A single tryptophan occurs in the sequence of the target, a NIPSNAP domain-containing protein. It sits on a helix, at a site where aromatic rings mix with charged side chains. A 68-residue minibinder was altered step by step against this target, with each set of substitutions made on the best design so far, called the current lead. All structures and effects on binding described here were predicted by computation, and none was measured.

Target sequence: MSNAPVTCEVRYRLDPDRIEDFKAYAKIWIKLIERHGGRHHGYFIPRERPTGIGISFPGVGEDGAGDIAIALFTFPDDEAYLTYREKVANDPDGIEANARFGKQPPFLGYERVFLQPLPTRD

Starting binder sequence: SDEDYERFREEAFDEAVEIARSAKNAREGKRRLRAMVAERHRRNPKITPEQAERVVEENIDAFFGPPP

Here is the predicted structure of the unmutated complex.
């Protein structure tokens, strides 16, 4: 079990017809993560690509899919993250969110990666 | 039949929502959910044991599964 901070990126593939439901889902999970010891960096939903921009590093870079949303949050270490997952399962607001969204989640799929924060200064 | 299974599944889901909202904790919720499906299965013998277990698993995953 690591002592390093745990940053988690959850990458969701969205149904464009369910964006308002996804926003409601996101508001709930920001509160739940912060209630249980995490720092939520925000949810980011699809937007149109700005016009007139190029791709850096030709042949290596590309624009990603247009239906991706991202949530990004950090816990102080593995123990804090695992504690959050245990406690949120018994949080009445988490249970209510699952009752609201459980059979028809407001996303078509998701994947998750774990990252280590890179200091921006020092 | 497929129609009997779908009706069983939908009715069980509707009651499971209420169980999840009223449960004191996940352990109680899961216990009540299993008991609810078992009772509905007893009342509908056209449903196979395998179908009933699938409905239990689907509802546990939906209402008490881990967050993303």
């Amino acid at each position: 079990m690591s002592n390093a901070p745990v940053t988690c990126e959850v990458r969701y593939r969205l149904d464009p017809d369910r964006i308002e439901d996804f926003k409601a889902y996101a508001k709930i999970w920001i509160k739940l993560i912060e209630r249980h010891g995490g720092r939520h960096h925000g949810y980011f939903i699809p937007r149109e690509r700005p016009t007139g921009i190029g791709i850096s590093f030709p042949g290596v870079g590309e624009d990603g899919a247009g239906d991706i949303a991202i949530a990004l949050f950090t816990f102080p270490d593995d123990e804090a993250y695992l504690t959050y997952r245990e406690k949120v399962a018994n949080d009445p607001d988490g249970i209510e969110a699952n009752a609201r969204f459980g059979k028809q989640p407001p996303f078509l799929g998701y994947e998750r990666v774990f990252l280590q924060p890179l200091p921006t200064r020092d | 039949s497929d129609e009997d299974y779908e009706r069983f599944r939908e009715e069980a889901f509707d009651e499971a929502v209420e169980i999840a909202r009223s449960a004191k904790n996940a352990r109680e919720g899961k216990r009540r959910l299993r008991a609810m499906v078992a009772e509905r299965h007893r009342r509908n013998p056209k449903i196979t044991p395998e179908q009933a277990e699938r409905v239990v698993e689907e509802n546990i995953d939906a209402f008490f599964g881990p967050p993303p």

The first step combined A62V, in the binder's third helix, with G65D, in its C-terminal loop, and ranked far higher than the start. The starting binder could not be placed reliably on the target, but this one could. V62 rested against target N98 and G102 and made a backbone hydrogen bond to N98, while D65 met target R85 with a salt bridge and a backbone hydrogen bond. Added nonpolar surface and paired charges may both have helped. The two substitutions were carried forward.

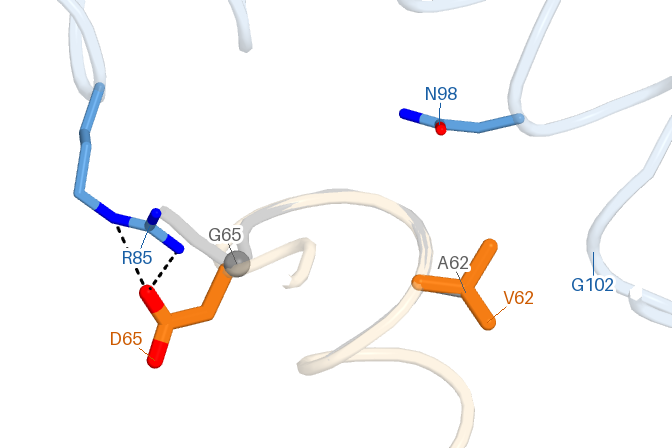
A62V and G65D beside target R85, N98 and G102, with the old binder laid onto the new pose, old side chains gray, new ones orange and target residues blue. Each close-up shows one of several predicted models, with close polar atoms joined by dashes; the description keeps to bonds found in a majority of the models.

P68W, at the binder's last residue, scored below the current lead. Proline had touched target W29 and F73, with backbone hydrogen bonds to Y84 and R85. Tryptophan also reached target V10, Y12, Y25, F107 and Y110 and hydrogen-bonded to Y25, but gave up the R85 bond. Binder V62 and F63 lost contact with target G102 and A99, respectively, so fitting the large ring may have disturbed the third helix.

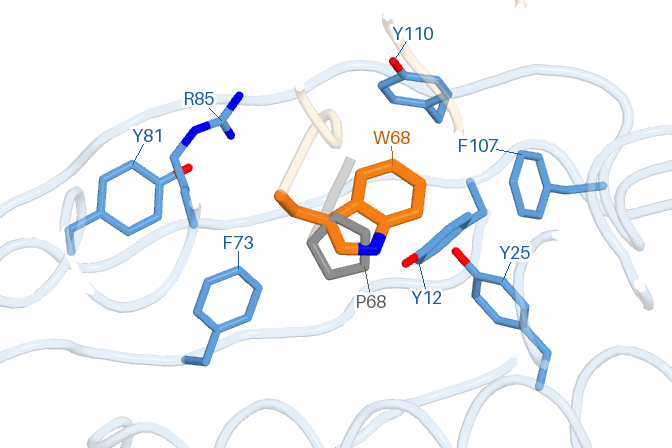
P68W among target Y12, Y25, F73, R85, F107 and Y110.

Two tyrosines came next, V62Y and D65Y, and the design ranked lower. Y62 kept the backbone bond to target N98, but its packing shifted from N98 and G102 to G102 and K103. Y65 only grazed target R85, where aspartate had made two polar links. Losing that pairing was a plausible cost, though the bulk at position 62 could also have mattered.

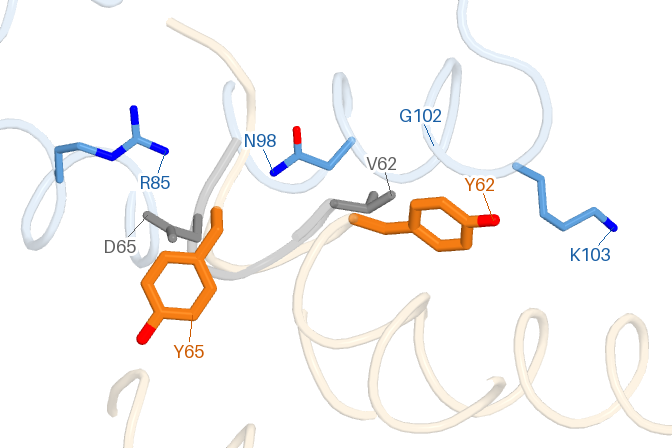
V62Y and D65Y with target R85, N98, G102 and K103.

With V17N in the first helix and D65L in the loop, the binder scored far below the current lead. V17 had lain against target A99 and D65 had paired with target R85, but the variant had no dependable placement. A nonpolar contact had turned polar and a charged one nonpolar, and either mismatch could have been responsible.

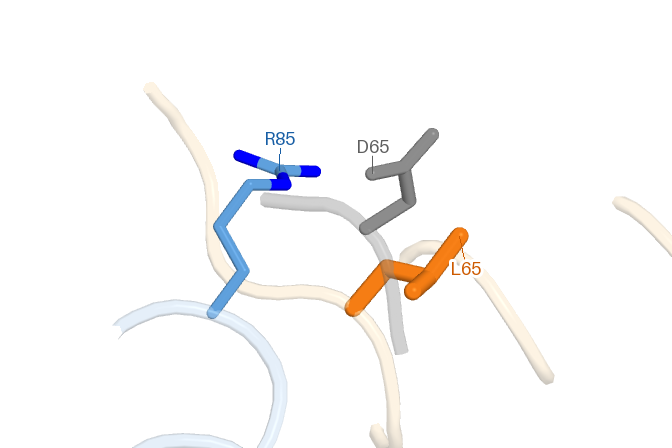
D65L shown with target R85.

V62S, in the third helix, ranked lower. Serine preserved the backbone bond to target N98 but lost valine's packing against N98 and G102. In the binder's loop, P66 gained contact with target A89 and P68 lost its backbone bond to target R85. A small hydroxyl group seemed a poor replacement for valine's two methyl groups on this helix surface.

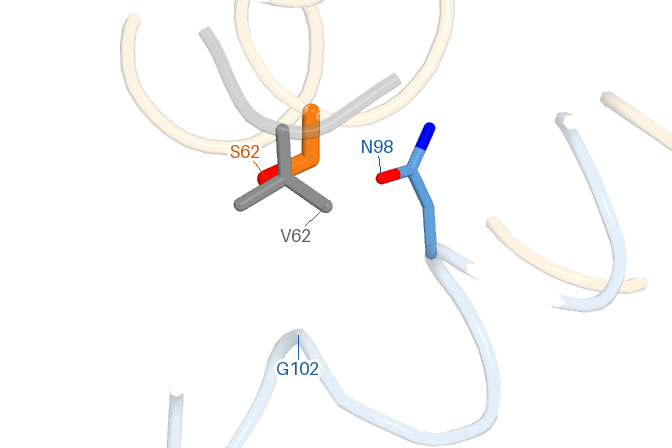
V62S next to target N98 and G102.

Pairing V17M with D65S gave a design that scored below the current lead. Its position on the target was uncertain, so nothing could be said about what replaced the contacts with target A99 and R85. Methionine is longer than valine and serine lacks aspartate's charge, but their effects could not be separated.

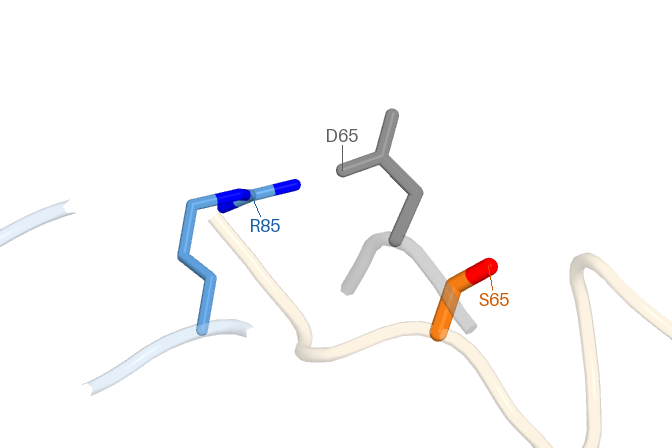
D65S shown with target R85.

An arginine at the end of the chain, P68R, ranked lower. It hydrogen-bonded to target Y25 and N98, lay against Y25 and W29, and kept the backbone bond to Y84. Proline's contact with target F73 and its bond to R85 were gone. The new hydrogen bonds may not have repaid the cost of drawing a charge out of water and in among aromatic rings.

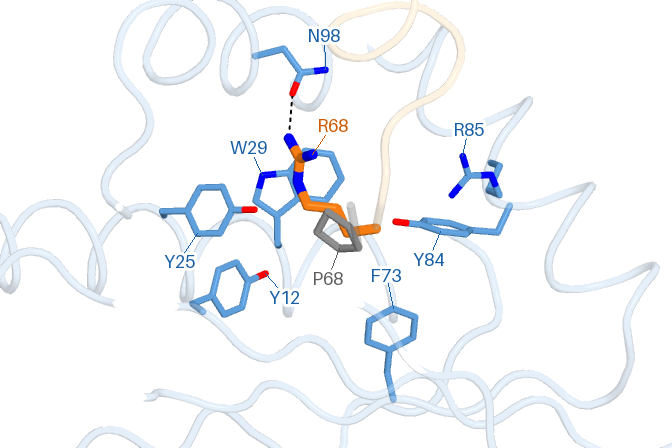
P68R among target Y25, W29, F73, Y84, R85 and N98.

F13A, in the first helix, scored below the current lead. Phenylalanine had spanned target A99, G102 and K103, whereas alanine reached only K103. Small target residues such as alanine and glycine let a ring lie close to the backbone, and that cover was probably what the substitution sacrificed.

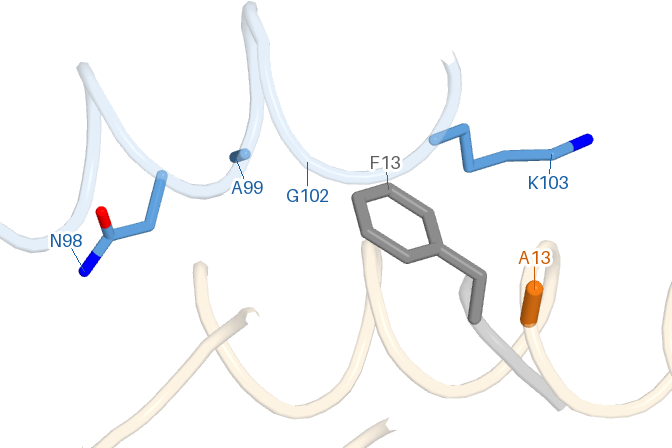
F13A facing target N98, A99, G102 and K103.

The next step joined V56I, in the third helix, to P68W, and it ranked lower. Neither residue at position 56 made lasting contact with the target. Tryptophan again settled among the target's aromatic rings without the backbone bond to R85, and binder V62 again parted from target G102. The result resembled that of P68W alone.

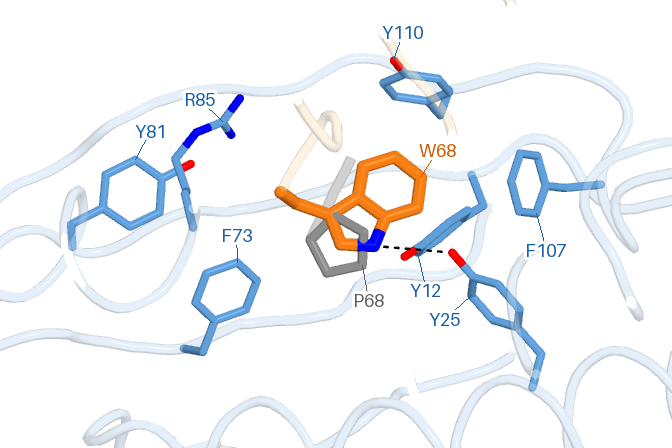
P68W with target Y12, Y25, F73, R85, F107 and Y110.

P66G and P68W, both in the terminal loop, together ranked far higher. P66 had touched target W29 and made a backbone bond to R85, while glycine made backbone bonds to both R85 and R112. Tryptophan now lay against target W29, R85 and V88, away from proline's partner F73, with a backbone bond to R85 and a hydrogen bond to N98. Binder D61 gained packing and a hydrogen bond with target Y110, and binder P67 reached target Y12. The salt bridge from binder D65 to target R85 was lost, as was the backbone bond from P67 to target R112.

Since P68W alone had ranked lower, glycine made the difference for this tryptophan, perhaps by freeing the backbone to seat the ring another way. Both substitutions entered the current lead.

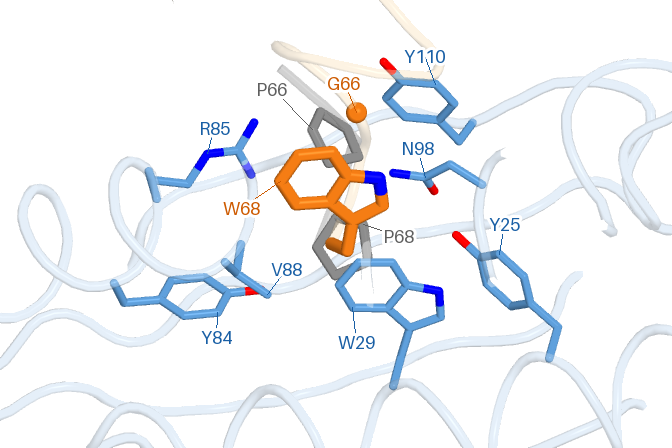
P66G and P68W with target W29, Y84, R85, V88, N98 and Y110.

K24E, in the loop after the first helix, and P67V, in the terminal loop, scored far below the new lead. K24 had made a backbone bond to target N90, but glutamate found no stable partner. Position 67 moved from target Y12 and Y110 to R85 and V88, while binder W68 shifted toward target V10, Y25 and Y110. Binder D61 lost target Y110, and binder R9 lost its bond to the backbone of target K103. The rearranged tail was a likely cause, although K24E may have contributed.

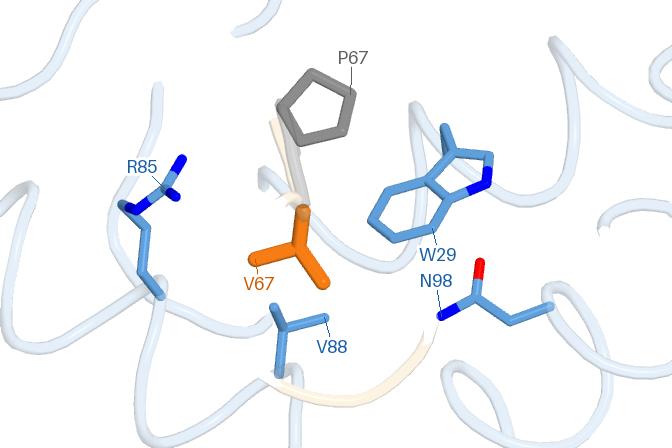
P67V near target W29, R85, V88 and N98, with the old binder laid onto the new pose.

With V62K in the third helix, the binder ranked lower. Lysine kept the backbone bond to target N98 and the contact with G102, and added a hydrogen bond to the G102 backbone. However, packing on N98 disappeared, along with the bond from binder R9 to target K103. Tyrosine and serine had also lost the N98 packing, which suggested that compact valine fitted this spot best.

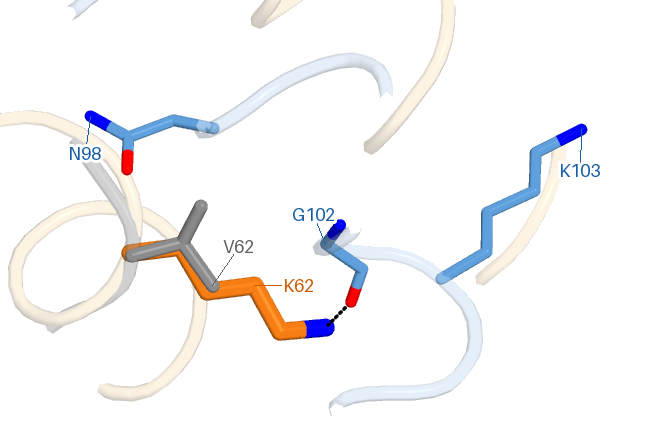
V62K beside target N98, G102 and K103.

K24I in the first loop and D61N in the third helix scored about level with the current lead. Isoleucine retained the bond to target N90, as a backbone interaction can when the side chain changes. Asparagine lost aspartate's hydrogen bond and packing with target Y110. Either those contacts counted for little or the substitutions offset each other. Neither was kept.

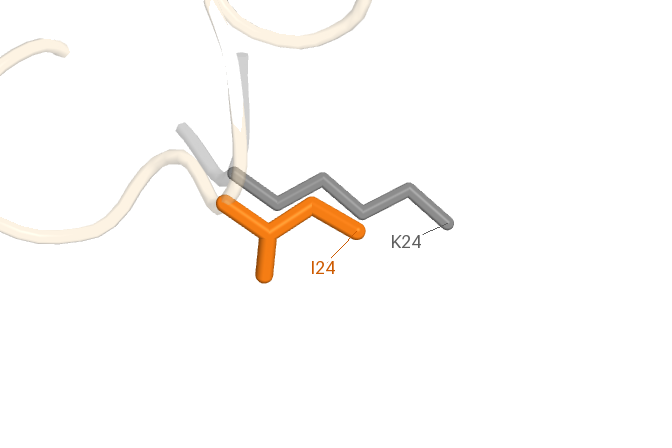
K24I, with no target residue close enough to be drawn.

A26S, in the second helix, scored above the current lead. Alanine had made no consistent contact with the target, whereas serine formed two hydrogen bonds with target E86, one involving the backbone. A hydroxyl is a good donor to a carboxylate and adds little bulk, which probably explained the gain. S26 was carried forward.

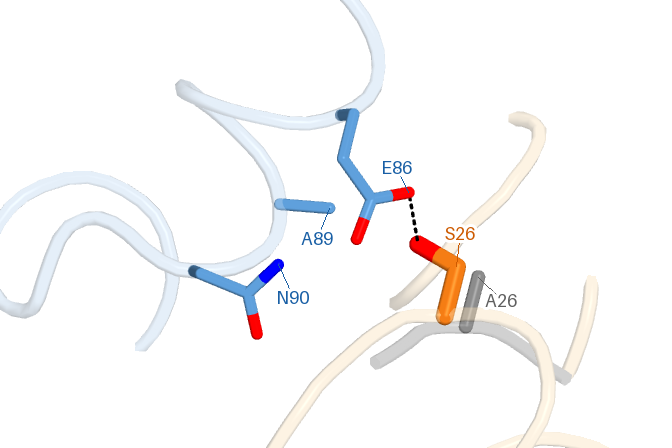
A26S near target E86, A89 and N90.

Two charges in the terminal loop, G66D and W68K, ranked far lower. D66 formed a salt bridge with target R112 in place of glycine's backbone bonds to R85 and R112. K68 merely brushed target Y25, W29, Y84 and Y110, where tryptophan had nestled against W29, R85, V88 and N98. Binder R9 and D61 also lost their hydrogen bonds. One new ion pair apparently could not make up for so much.

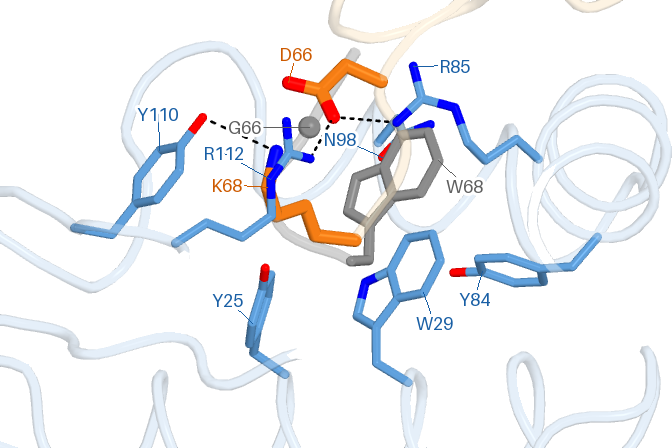
G66D and W68K with target W29, Y84, R85, N98, Y110 and R112.

W68P, which restored the original last residue, scored far below the current lead. Proline touched target W29 and F73 and kept the backbone bond to Y84, but lacked tryptophan's contacts with R85, V88 and N98. Binder R9, S26 and D61 each lost a hydrogen bond as well. With glycine at position 66, tryptophan thus mattered in its own right, possibly as an anchor for the wider interface.

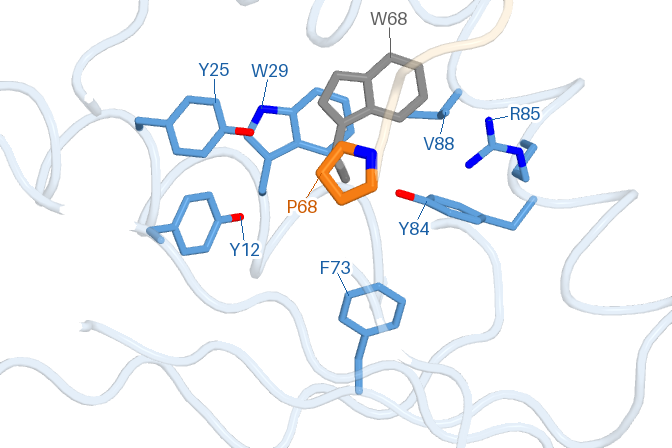
W68P among target W29, F73, Y84, R85 and V88.

At the neighboring loop position, P67L ranked far lower. Proline had rested on the target's strand residues V10, Y12 and Y110, but leucine turned to V88 and A89 on a helix, and binder W68 moved onto V10 and Y12. Binder S26 lost both bonds to target E86, and D61 lost its bond to target Y110. Valine had accompanied a similar shift, so proline's rigid ring probably kept the tail in register.

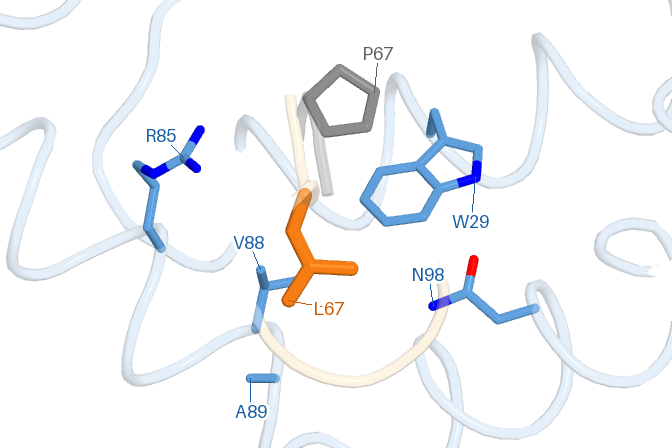
P67L near target W29, R85, V88, A89 and N98, with the old binder laid onto the new pose.

The best design overall carried A26S, A62V, G65D, P66G and P68W. It ranked far higher than the start and had a confidently predicted interface.

Final binder sequence: SDEDYERFREEAFDEAVEIARSAKNSREGKRRLRAMVAERHRRNPKITPEQAERVVEENIDVFFDGPW

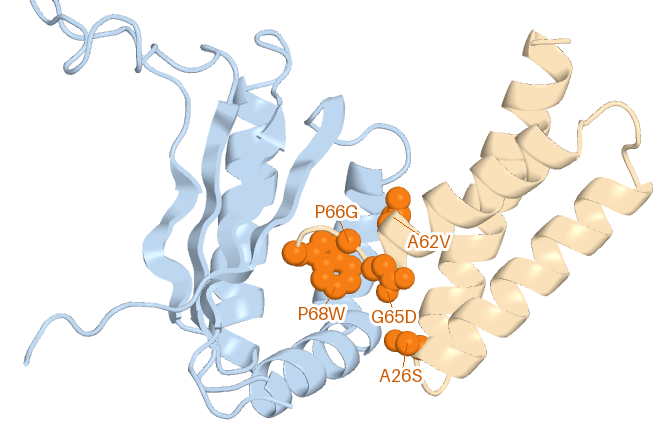
The whole final complex, with the target pale blue, the binder pale orange and the side chains that differ from the start as orange spheres.

Against this target, the predictions favored a binder ending in glycine, proline and tryptophan at positions 66 to 68. Flexible G66 offered backbone bonds to target R85 and R112, and rigid P67 covered target V10, Y12 and Y110. The large ring of W68 lay against target W29, R85, V88 and N98, and it was favored only alongside the glycine.

Along the target surface from N98 to K103, the models preferred an aromatic ring at binder position 13 and a compact nonpolar side chain at 62, with binder V17, A20 and F63 adding packing nearby. A small hydrogen-bond donor at position 26 suited target E86. The modelled interface also included salt bridges from binder D14 to target K103 and from binder R21 to target E96, though neither was tested.

The predictions disfavored shrinking position 13, making 62 polar or long, replacing the proline at 67, or putting a positive charge at 68. Extra contacts at one residue tended not to improve predicted binding when they displaced contacts elsewhere.